Replacements in an antibody Fv against a four helix bundle protein

The target was a four helix bundle protein: MKSLMQDKSYAFAVRIVKLSKYLNENKEFVLSKQLLRSGTAVGALLREAEFAQSTADFISKQSIALKEANETIYWLDLLHDTDYLESKLFESIVADCKELVAMLISSIKKLKNKK

The starting Fv, numbered sequentially along each chain, was: VH: EVQLVESGGGLVQPGGSLRLSCAASGFTFSAFNMNWVRQAPGKGLEWVGEIRVYSGLITTHYAESVKGRFTISRDDSKNSLYLQMNSLKTEDTAVYYCAREILIDLGYEIRDLGFDPWGQGTTVTVSS VL: DIVMTQTPLSLSVTPGQPASISCKSSQSIVTLGGRSRLNWVLQKPGQSPQRLIYEASNRASGVPDRFSGSGSGTDFTLKISRVEAEDVGVYYCMQKYDLETFGQGTKLEIK

Predicted structure:
């Protein structure tokens, strides 16, 4: 699960970089920066978690990644509601992000329940 | 080759229920969004609803005229699409078509190539 | 809902002559990247609908080059440069920007 979650969060980050470039090409420079920061942070935090100092630190890194994924959904919602993302693209990208949210929730729950 | 075949149409009284099926063949059904479109006698085409697939997540959307009464589902193991119709009204009388949506996802942009193929249709008559 | 309005609703054409069908949407159906979410669909007598044009101007596979689509924003046109007997049927525009909505249809007949 940890390896799969790292792979999916990196694929998502690549998609977010491409979307940010597309938004820039179409004169959206402000919300795209927010999306880029939060969307790529998910995978970055999961890479940092590999060298966590404790289980508590590991859970903390995943919890921050979860917050970044949720913030990314907020930016996607806002871009969609302001007509920068048409519905089919929005639903596809937000589905990728929601998958990461579900994986992170499950992982954190498991880690907190360990003896 | 690529085929969609609807079935399950028939005569039903107002307030009744009916379940339509759409059997798919010749393509990887699980990879495609699917739609229902209907055509009342002597009338034009009316979109009924869709079922969309994203990385194992499924969403549905419905025309306002059928929302709350109709439910779209799919069984990928049987290559089948379904339309459950409840609380039927006489204005639901129509030929019902299933259609495959063709999208190309570029990651940052979606190309929408429309509906291809369409099934042959199945007739639903809602009458006392 | 996005309303799609076709004109004319009926069209009678002498073989070999051109035909033109207009489709107007109640709001823009163009994506940020400039792609028009507009399809043209043909239903020949006694047949299921078939795809004709996608993204306003792209012919589907097997569609003759006498069919062309144009337009952007809210105004779209389907043209047939030389109508043939096999072109008889009902032509629908359909938006795919926010869910799907069909126009009323345009019945094409041969004089």
């Amino acid at each position: 699960m940890k390896s799969l979650m790292q792979d999916k969060s990196y694929a998502f980050a690549v998609r977010i970089v491409k979307l940010s470039k597309y938004l820039n090409e179409n004169k959206e420079f402000v919300l795209s920066k927010q999306l880029l920061r939060s969307g790529t942070a998910v995978g970055a935090l999961l890479r940092e978690a590999e060298f966590a100092q404790s289980t508590a630190d590991f859970i903390s890194k995943q919890s921050i990644a979860l917050k970044e994924a949720n913030e990314t959904i907020y930016w996607l919602d806002l871009l969609h509601d302001t007509d920068y993302l048409e519905s089919k693209l929005f639903e596809s990208i937000v589905a990728d992000c929601k998958e990461l949210v579900a994986m992170l929730i499950s992982s954190i729950k498991k880690l907190k329940n360990k003896k | 080759e690529v085929q969609l075949v609807e079935s399950g149409g028939g005569l039903v009284q107002p307030g009744g229920s009916l379940r339509l099926s759409c059997a798919a063949s010749g393509f990887t059904f699980s990879a495609f969004n699917m739609n229902w479109v209907r055509q009342a006698p002597g009338k034009g085409l009316e979109w009924v609803g869709e079922i969309r697939v994203y990385s194992g997540l499924i969403t549905t959307h419905y025309a306002e005229s059928v929302k709350g009464r109709f439910t779209i589902s799919r069984d990928d193991s049987k290559n089948s699409l379904y339309l459950q119709m409840n609380s039927l009204k006489t204005e639901d009388t129509a030929v019902y078509y299933c259609a495959r949506e063709i999208l190309i996802d570029l990651g940052y942009e979606i190309r929408d190539l429309g509906f291809d193929p369409w099934g042959q249709g199945t007739t639903v008559t809602v009458s006392s | 809902d996005i309303v799609m309005t076709q004109t004319p609703l009926s069209l009678s054409v002498t073989p070999g002559q051109p035909a033109s069908i207009s489709c107007k949407s109640s709001q823009s159906i163009v994506t940020l990247g400039g792609r028009s979410r507009l399809n043209w669909v043909l239903q020949k007598p006694g047949q299921s609908p078939q795809r004709l044009i996608y993204e306003a101007s792209n012919r589907a596979s097997g569609v003759p080059d006498r069919f062309s689509g144009s337009g952007s924003g809210t105004d779209f046109t389907l043209k047939i440069s030389r109508v043939e007997a096999e072109d008889v049927g009902v032509y629908y525009c359909m938006q795919k920007y926010d869910l799907e909505t069909f126009g009323q249809g345009t019945k094409l007949e041969i004089k």

All structures and binding effects reported here were computed, and none were measured.

Step 1 combined H:p.Tyr108Asp and H:p.Asp112Trp in heavy-chain CDR-H3 with L:p.Thr31His in light-chain CDR-L1, which appeared to impair predicted binding severely. H:Tyr108 had rested against the target's Lys18 and Tyr22 (target residues carry no prefix), H:Asp112 had formed a salt bridge with Lys88, and L:Thr31 had touched Glu86. The variant could not be placed reliably, so blaming the lost ring or ion pair remained an inference.

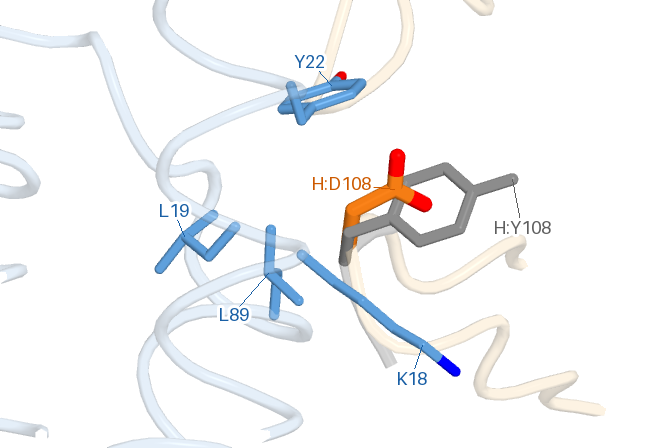
H:p.Tyr108Asp laid onto the earlier design's pose, with the old side chain gray, the new one orange, and target Lys18, Leu19, Tyr22 and Leu89 blue. Each close-up shows one of several predicted models, with close polar atoms joined by dashes; the text follows the consensus of the predictions, so the two can differ.

Step 2 paired H:p.Tyr108Leu with H:p.Glu109Leu, and there was reason to expect much weaker binding than the parent's. Again no dependable pose emerged. Leucine kept position 108 hydrophobic but lacked the broad ring that had met Lys18 and Tyr22. H:Glu109 had only grazed Tyr22 and Leu89, making the tyrosine seem the greater loss.

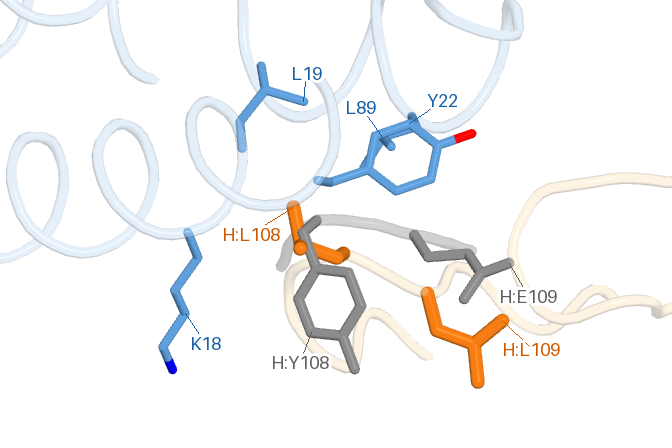
H:p.Tyr108Leu and H:p.Glu109Leu with target Lys18, Leu19, Tyr22 and Leu89.

In step 3, the binder with H:p.Glu109His, L:p.Arg37Ser and L:p.Lys96Arg was predicted to underperform the parent. Serine gave up the CDR-L1 salt bridge to Glu86, in a target loop. L:Arg96, in CDR-L3, gained a backbone hydrogen bond to Lys88 but kept a positive charge beside it, and H:Glu101 lost its bridge to that lysine. H:His109 stayed marginal, so poorer charge pairing was a plausible cause.

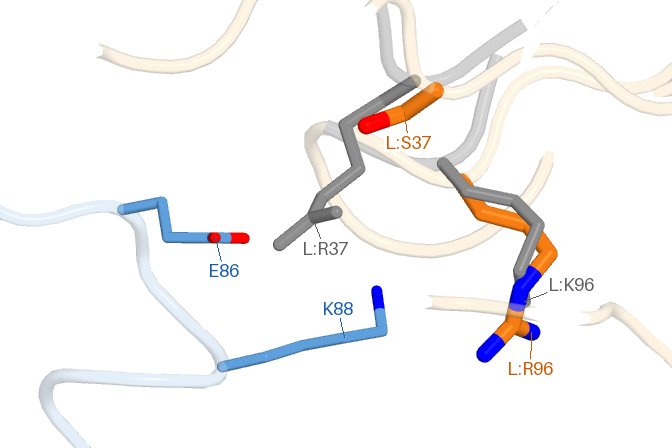
L:p.Lys96Arg and L:p.Arg37Ser with target Glu86 and Lys88.

What L:p.Gly33Met did in step 4, basically, was reduce predicted binding. The methionine kept this CDR-L1 position's backbone hydrogen bond to Tyr22 and added side-chain contact there, but H:Tyr108 came off Tyr22 and L:Leu32 came off Asn26. The added bulk probably displaced more useful neighbours.

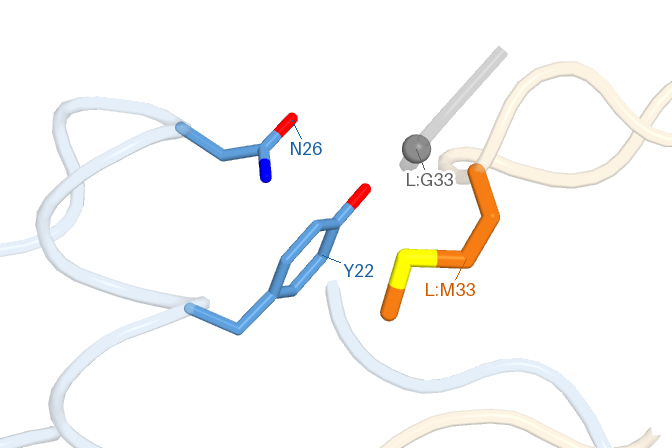
L:p.Gly33Met with target Tyr22 and Asn26.

In step 5, H:p.Glu109Leu alone appeared to improve predicted binding, and this design became the parent. Leucine settled against Tyr22, whose ring presumably suited a nonpolar neighbour better than a carboxylate. H:Tyr108 also reached Leu19, H:Arg52 replaced H:Asp112 in packing against Lys88, and the backbone hydrogen bond to Tyr22 passed from L:Gly33 to L:Leu32. The result pointed to H:p.Tyr108Leu as the damaging part of step 2.

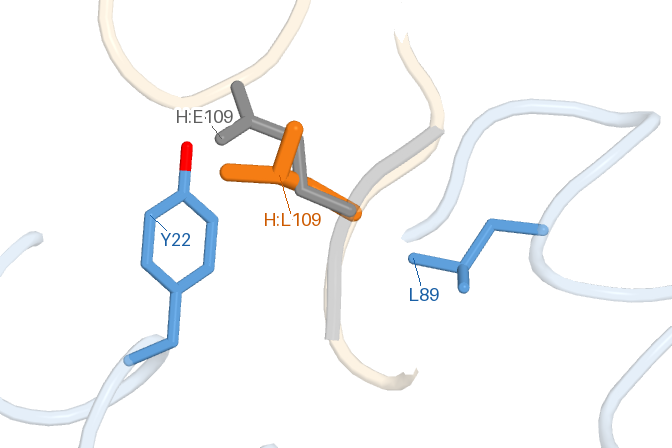
H:p.Glu109Leu with target Tyr22 and Leu89.

Step 6 introduced H:p.Asp105Ala and H:p.Leu109Tyr, giving reason to expect far weaker binding. Alanine could supply neither the aspartate's salt bridge to Arg15 nor its hydrogen bond to Ser92, and tyrosine may have been too large for the leucine's place beside Tyr22. Without a trustworthy pose, these explanations could not be separated.

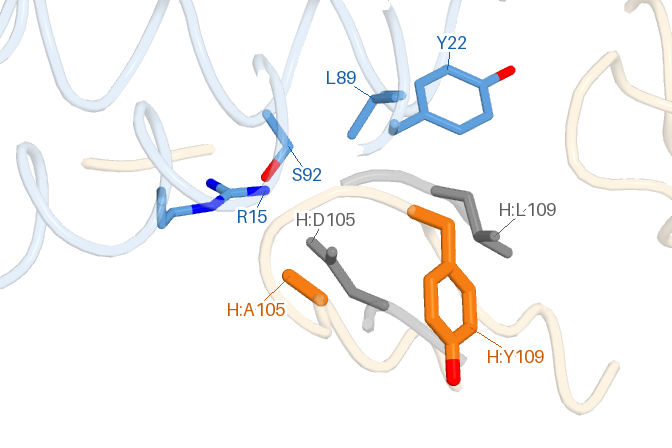
H:p.Asp105Ala and H:p.Leu109Tyr with target Arg15, Tyr22, Leu89 and Ser92.

In step 7, the binder with H:p.Leu57Ile, L:p.Ile29Val and L:p.Gly33Ala fell far short of the parent in predicted binding. H:Ile57, in CDR-H2, kept Ala95 and added Lys98, while L:Val29, like its predecessor, had no lasting target contact. L:Ala33 pressed against Tyr22, as H:Leu109 lost that ring, H:Tyr108 lost Leu19, and H:Tyr54 lost its hydrogen bond to Glu91. This resembled the crowding suspected in step 4, although alanine was not tested alone.

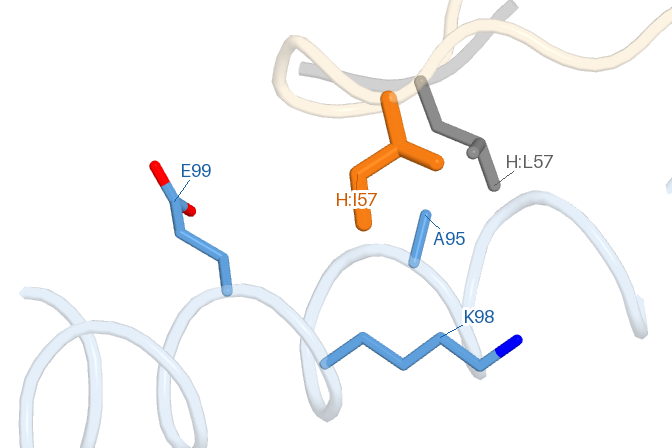
H:p.Leu57Ile with target Ala95, Lys98 and Glu99.

What L:p.Val30Lys and L:p.Tyr97Ile did in step 8 was boost predicted binding, and both were carried forward. Position 30 in CDR-L1 had no persistent target contact before or after. In CDR-L3, L:Tyr97 had brushed Asp83, whereas isoleucine brushed Glu86, and nearby L:Thr31 lost its contact with Glu86. These contacts did not explain the gain.

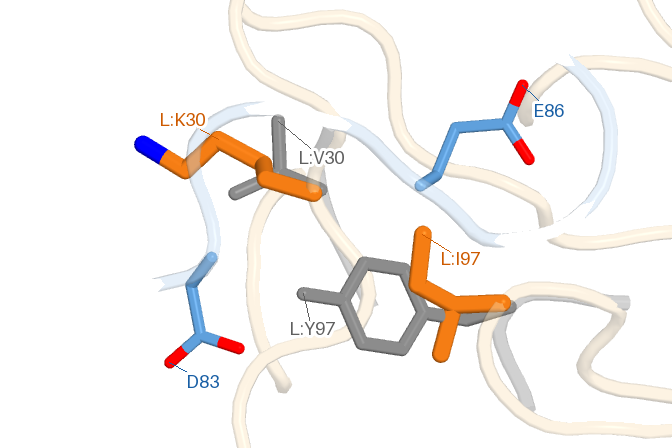
L:p.Tyr97Ile and L:p.Val30Lys with target Asp83 and Glu86.

In step 9, H:p.Tyr54Val, H:p.Gly107Lys and H:p.Tyr108Phe appeared to impair modelled binding greatly. In CDR-H2, valine still met Glu91 and Ala95 but lost the tyrosine's hydrogen bond to Glu91 and its contact with Ser92. H:Lys107 kept the backbone hydrogen bond to Arg15 and lay against that residue, while H:Phe108 held Lys18 but not Leu19 or Tyr22. Neighbouring CDR-H2 hydrogen bonds to Ser87 and Glu91 also vanished, suggesting that both helical patches of the site had loosened.

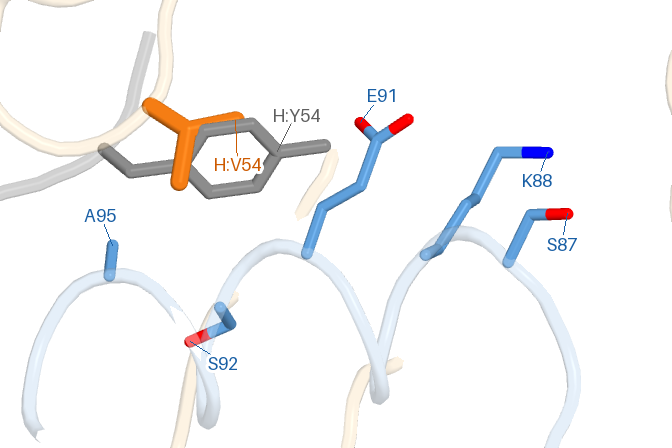
H:p.Tyr54Val with target Ser87, Lys88, Glu91, Ser92 and Ala95.

Step 10 combined H:p.Leu57Ile with L:p.Lys96Gly, and binding was expected to be about the same, so the parent stayed. Isoleucine again added Lys98 to Ala95, and glycine removed a positive charge beside Lys88. H:Ser55 gained a hydrogen bond to Asp96 while H:Tyr54 lost its own to Glu91, so gains and losses may have cancelled. H:p.Leu57Ile now seemed a less likely cause of the drop in step 7.

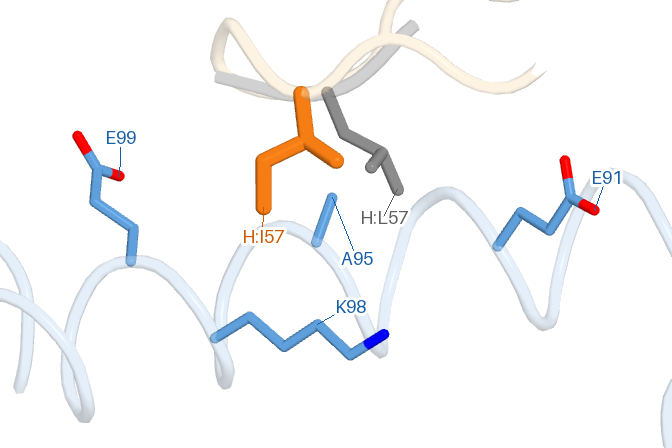
H:p.Leu57Ile with target Glu91, Ala95, Lys98 and Glu99.

In step 11, the binder with H:p.Thr59Ile, L:p.Lys96Gly and L:p.Glu100Tyr was predicted to outbind the parent and took its place. H:Ile59 stayed against Glu91 without the threonine's hydrogen bond. Around Lys88, the like charge of L:Lys96 disappeared, L:Tyr100 offered a hydrogen bond instead of a salt bridge, and H:Glu50 formed a new bridge. This rearrangement may have outweighed H:Asp105 losing its bonds to Arg15 and Ser92, but no single replacement could be credited.

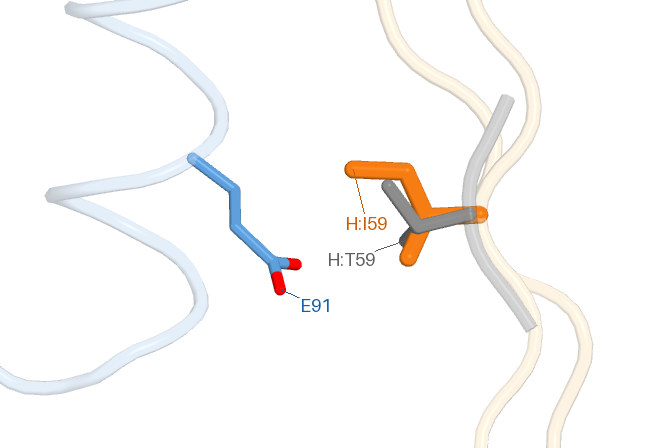
H:p.Thr59Ile with target Glu91.

What H:p.Leu109Glu and L:p.Gly33Lys did in step 12 was reduce predicted binding. The restored glutamate left Tyr22 and only skimmed Leu89, while L:Lys33 lay against Tyr22 and hydrogen-bonded to it. H:Asp105 recovered its bonds, but H:Tyr108 lost Leu19 and H:Glu50 lost its bridge to Lys88. Steps 4 and 5 suggested that either replacement could have contributed.

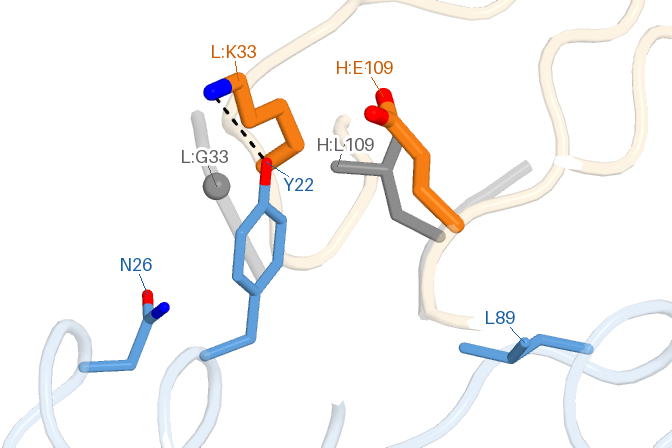
L:p.Gly33Lys and H:p.Leu109Glu with target Tyr22, Asn26 and Leu89.

In step 13, H:p.Arg52Gly, H:p.Gly107Phe and L:p.Gly33Met appeared to impair computed binding sharply. From CDR-H2, H:Arg52 had bridged to Glu91, hydrogen-bonded to Ser87 and lain along Lys88, and glycine did none of this. H:Phe107 merely retained the backbone bond to Arg15. L:Met33 again leaned on Tyr22, while H:Tyr108 and H:Leu109 lost it. The damage probably came from both regions.

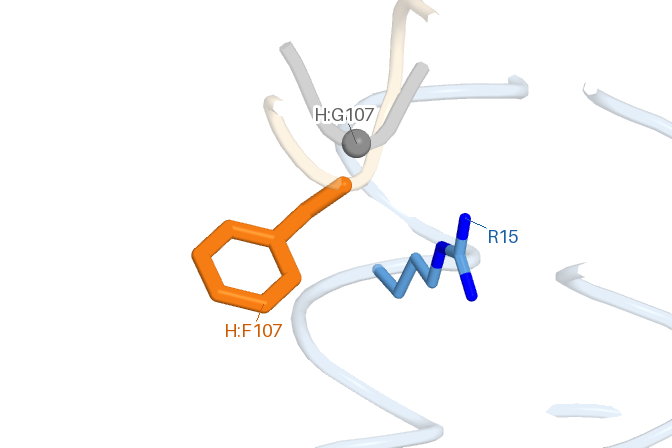
H:p.Gly107Phe with target Arg15.

Step 14 brought in H:p.Glu50Asp, H:p.Tyr54Trp and H:p.Glu101Leu, with reason to expect binding neither appreciably stronger nor weaker, and the parent was kept. The shorter H:Asp50 and the uncharged H:Leu101 gave up their positions' salt bridges to Lys88. Tryptophan preserved the hydrogen bond to Glu91 and the contact with Glu91 and Ser92, and extended onto Lys88. Its larger ring, along with regained bonds from H:Ser55 to Asp96 and H:Asp105 to Arg15, may have compensated.

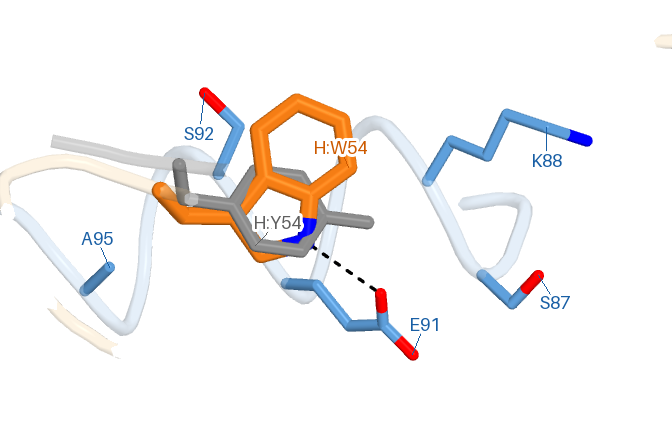
H:p.Tyr54Trp with target Ser87, Lys88, Glu91, Ser92 and Ala95.

In step 15, the binder with H:p.Arg52Ile and L:p.Gly33Lys was predicted to underperform the parent by a wide margin. Isoleucine scarcely reached Lys88 or Glu91 and could not reproduce the arginine's polar bonds. L:Lys33 lost the backbone bond to Tyr22 and only glanced off Glu25 and Asn26. H:Asp112 also lost its bridge to Lys88, and the bonds regained by H:Ser55 and H:Asp105 were apparently not enough.

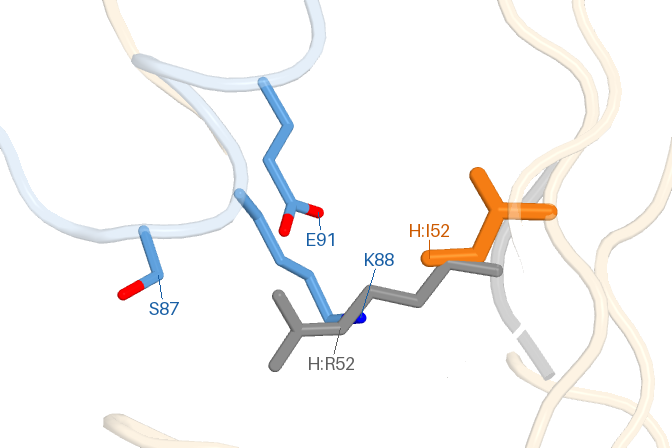
H:p.Arg52Ile with target Ser87, Lys88 and Glu91.

What H:p.Arg52His did alone in step 16 was lower predicted binding. Histidine hydrogen-bonded to Lys88 and Glu91 but lacked the salt bridge to Glu91 and the bond to Ser87. H:Tyr54 also lost its hydrogen bond to Glu91, and H:Asp112 its bridge to Lys88. Arginine's reach and charge therefore seemed worth its proximity to the positive Lys88, consistent with the glycine and isoleucine variants.

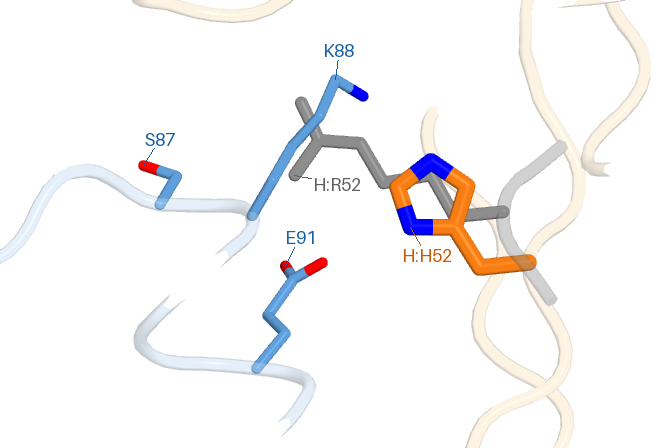
H:p.Arg52His with target Ser87, Lys88 and Glu91.

The best design came from step 11 and carried H:p.Thr59Ile, H:p.Glu109Leu, L:p.Val30Lys, L:p.Lys96Gly, L:p.Tyr97Ile and L:p.Glu100Tyr. It was predicted to bind far better than the starting Fv, with a confidently modelled interface.

Its sequence was: VH: EVQLVESGGGLVQPGGSLRLSCAASGFTFSAFNMNWVRQAPGKGLEWVGEIRVYSGLIITHYAESVKGRFTISRDDSKNSLYLQMNSLKTEDTAVYYCAREILIDLGYLIRDLGFDPWGQGTTVTVSS VL: DIVMTQTPLSLSVTPGQPASISCKSSQSIKTLGGRSRLNWVLQKPGQSPQRLIYEASNRASGVPDRFSGSGSGTDFTLKISRVEAEDVGVYYCMQGIDLYTFGQGTKLEIK

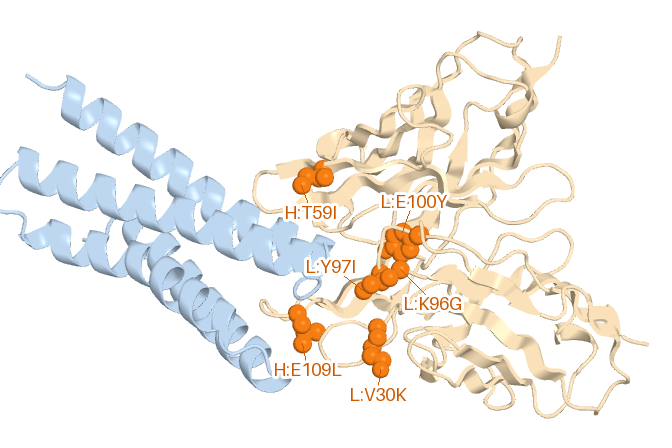
The whole final complex, with the target pale blue, the binder pale orange, and side chains that differ from the start as orange spheres.

On the helix bearing Lys18, Leu19 and Tyr22, the predictions favored aromatic and nonpolar cover from H:Tyr108 and H:Leu109, with L:Leu32 alongside and L:Gly33 leaving room. They argued against glutamate in place of H:Leu109 and against a side chain in place of L:Gly33. Every variant lacking H:Tyr108 fared far worse, although each carried other replacements.

Around Lys88 and Glu91, they favored the long, positive H:Arg52, for which glycine, isoleucine and histidine appeared only in poorer designs, and a hydrogen-bonding aromatic such as H:Tyr54, with tryptophan tolerated in combination. In the best design, Lys88 was surrounded by the acidic H:Glu50, H:Glu101 and H:Asp112, the nonpolar H:Leu103 and H:Ile110, and the hydrogen-bonding L:Tyr100, with the positive L:Lys96 removed, though not every salt bridge seemed essential. On evidence from combined replacements only, the predictions also favored keeping the positive L:Arg37 opposite Glu86, and H:Asp105 and H:Gly107 near Arg15.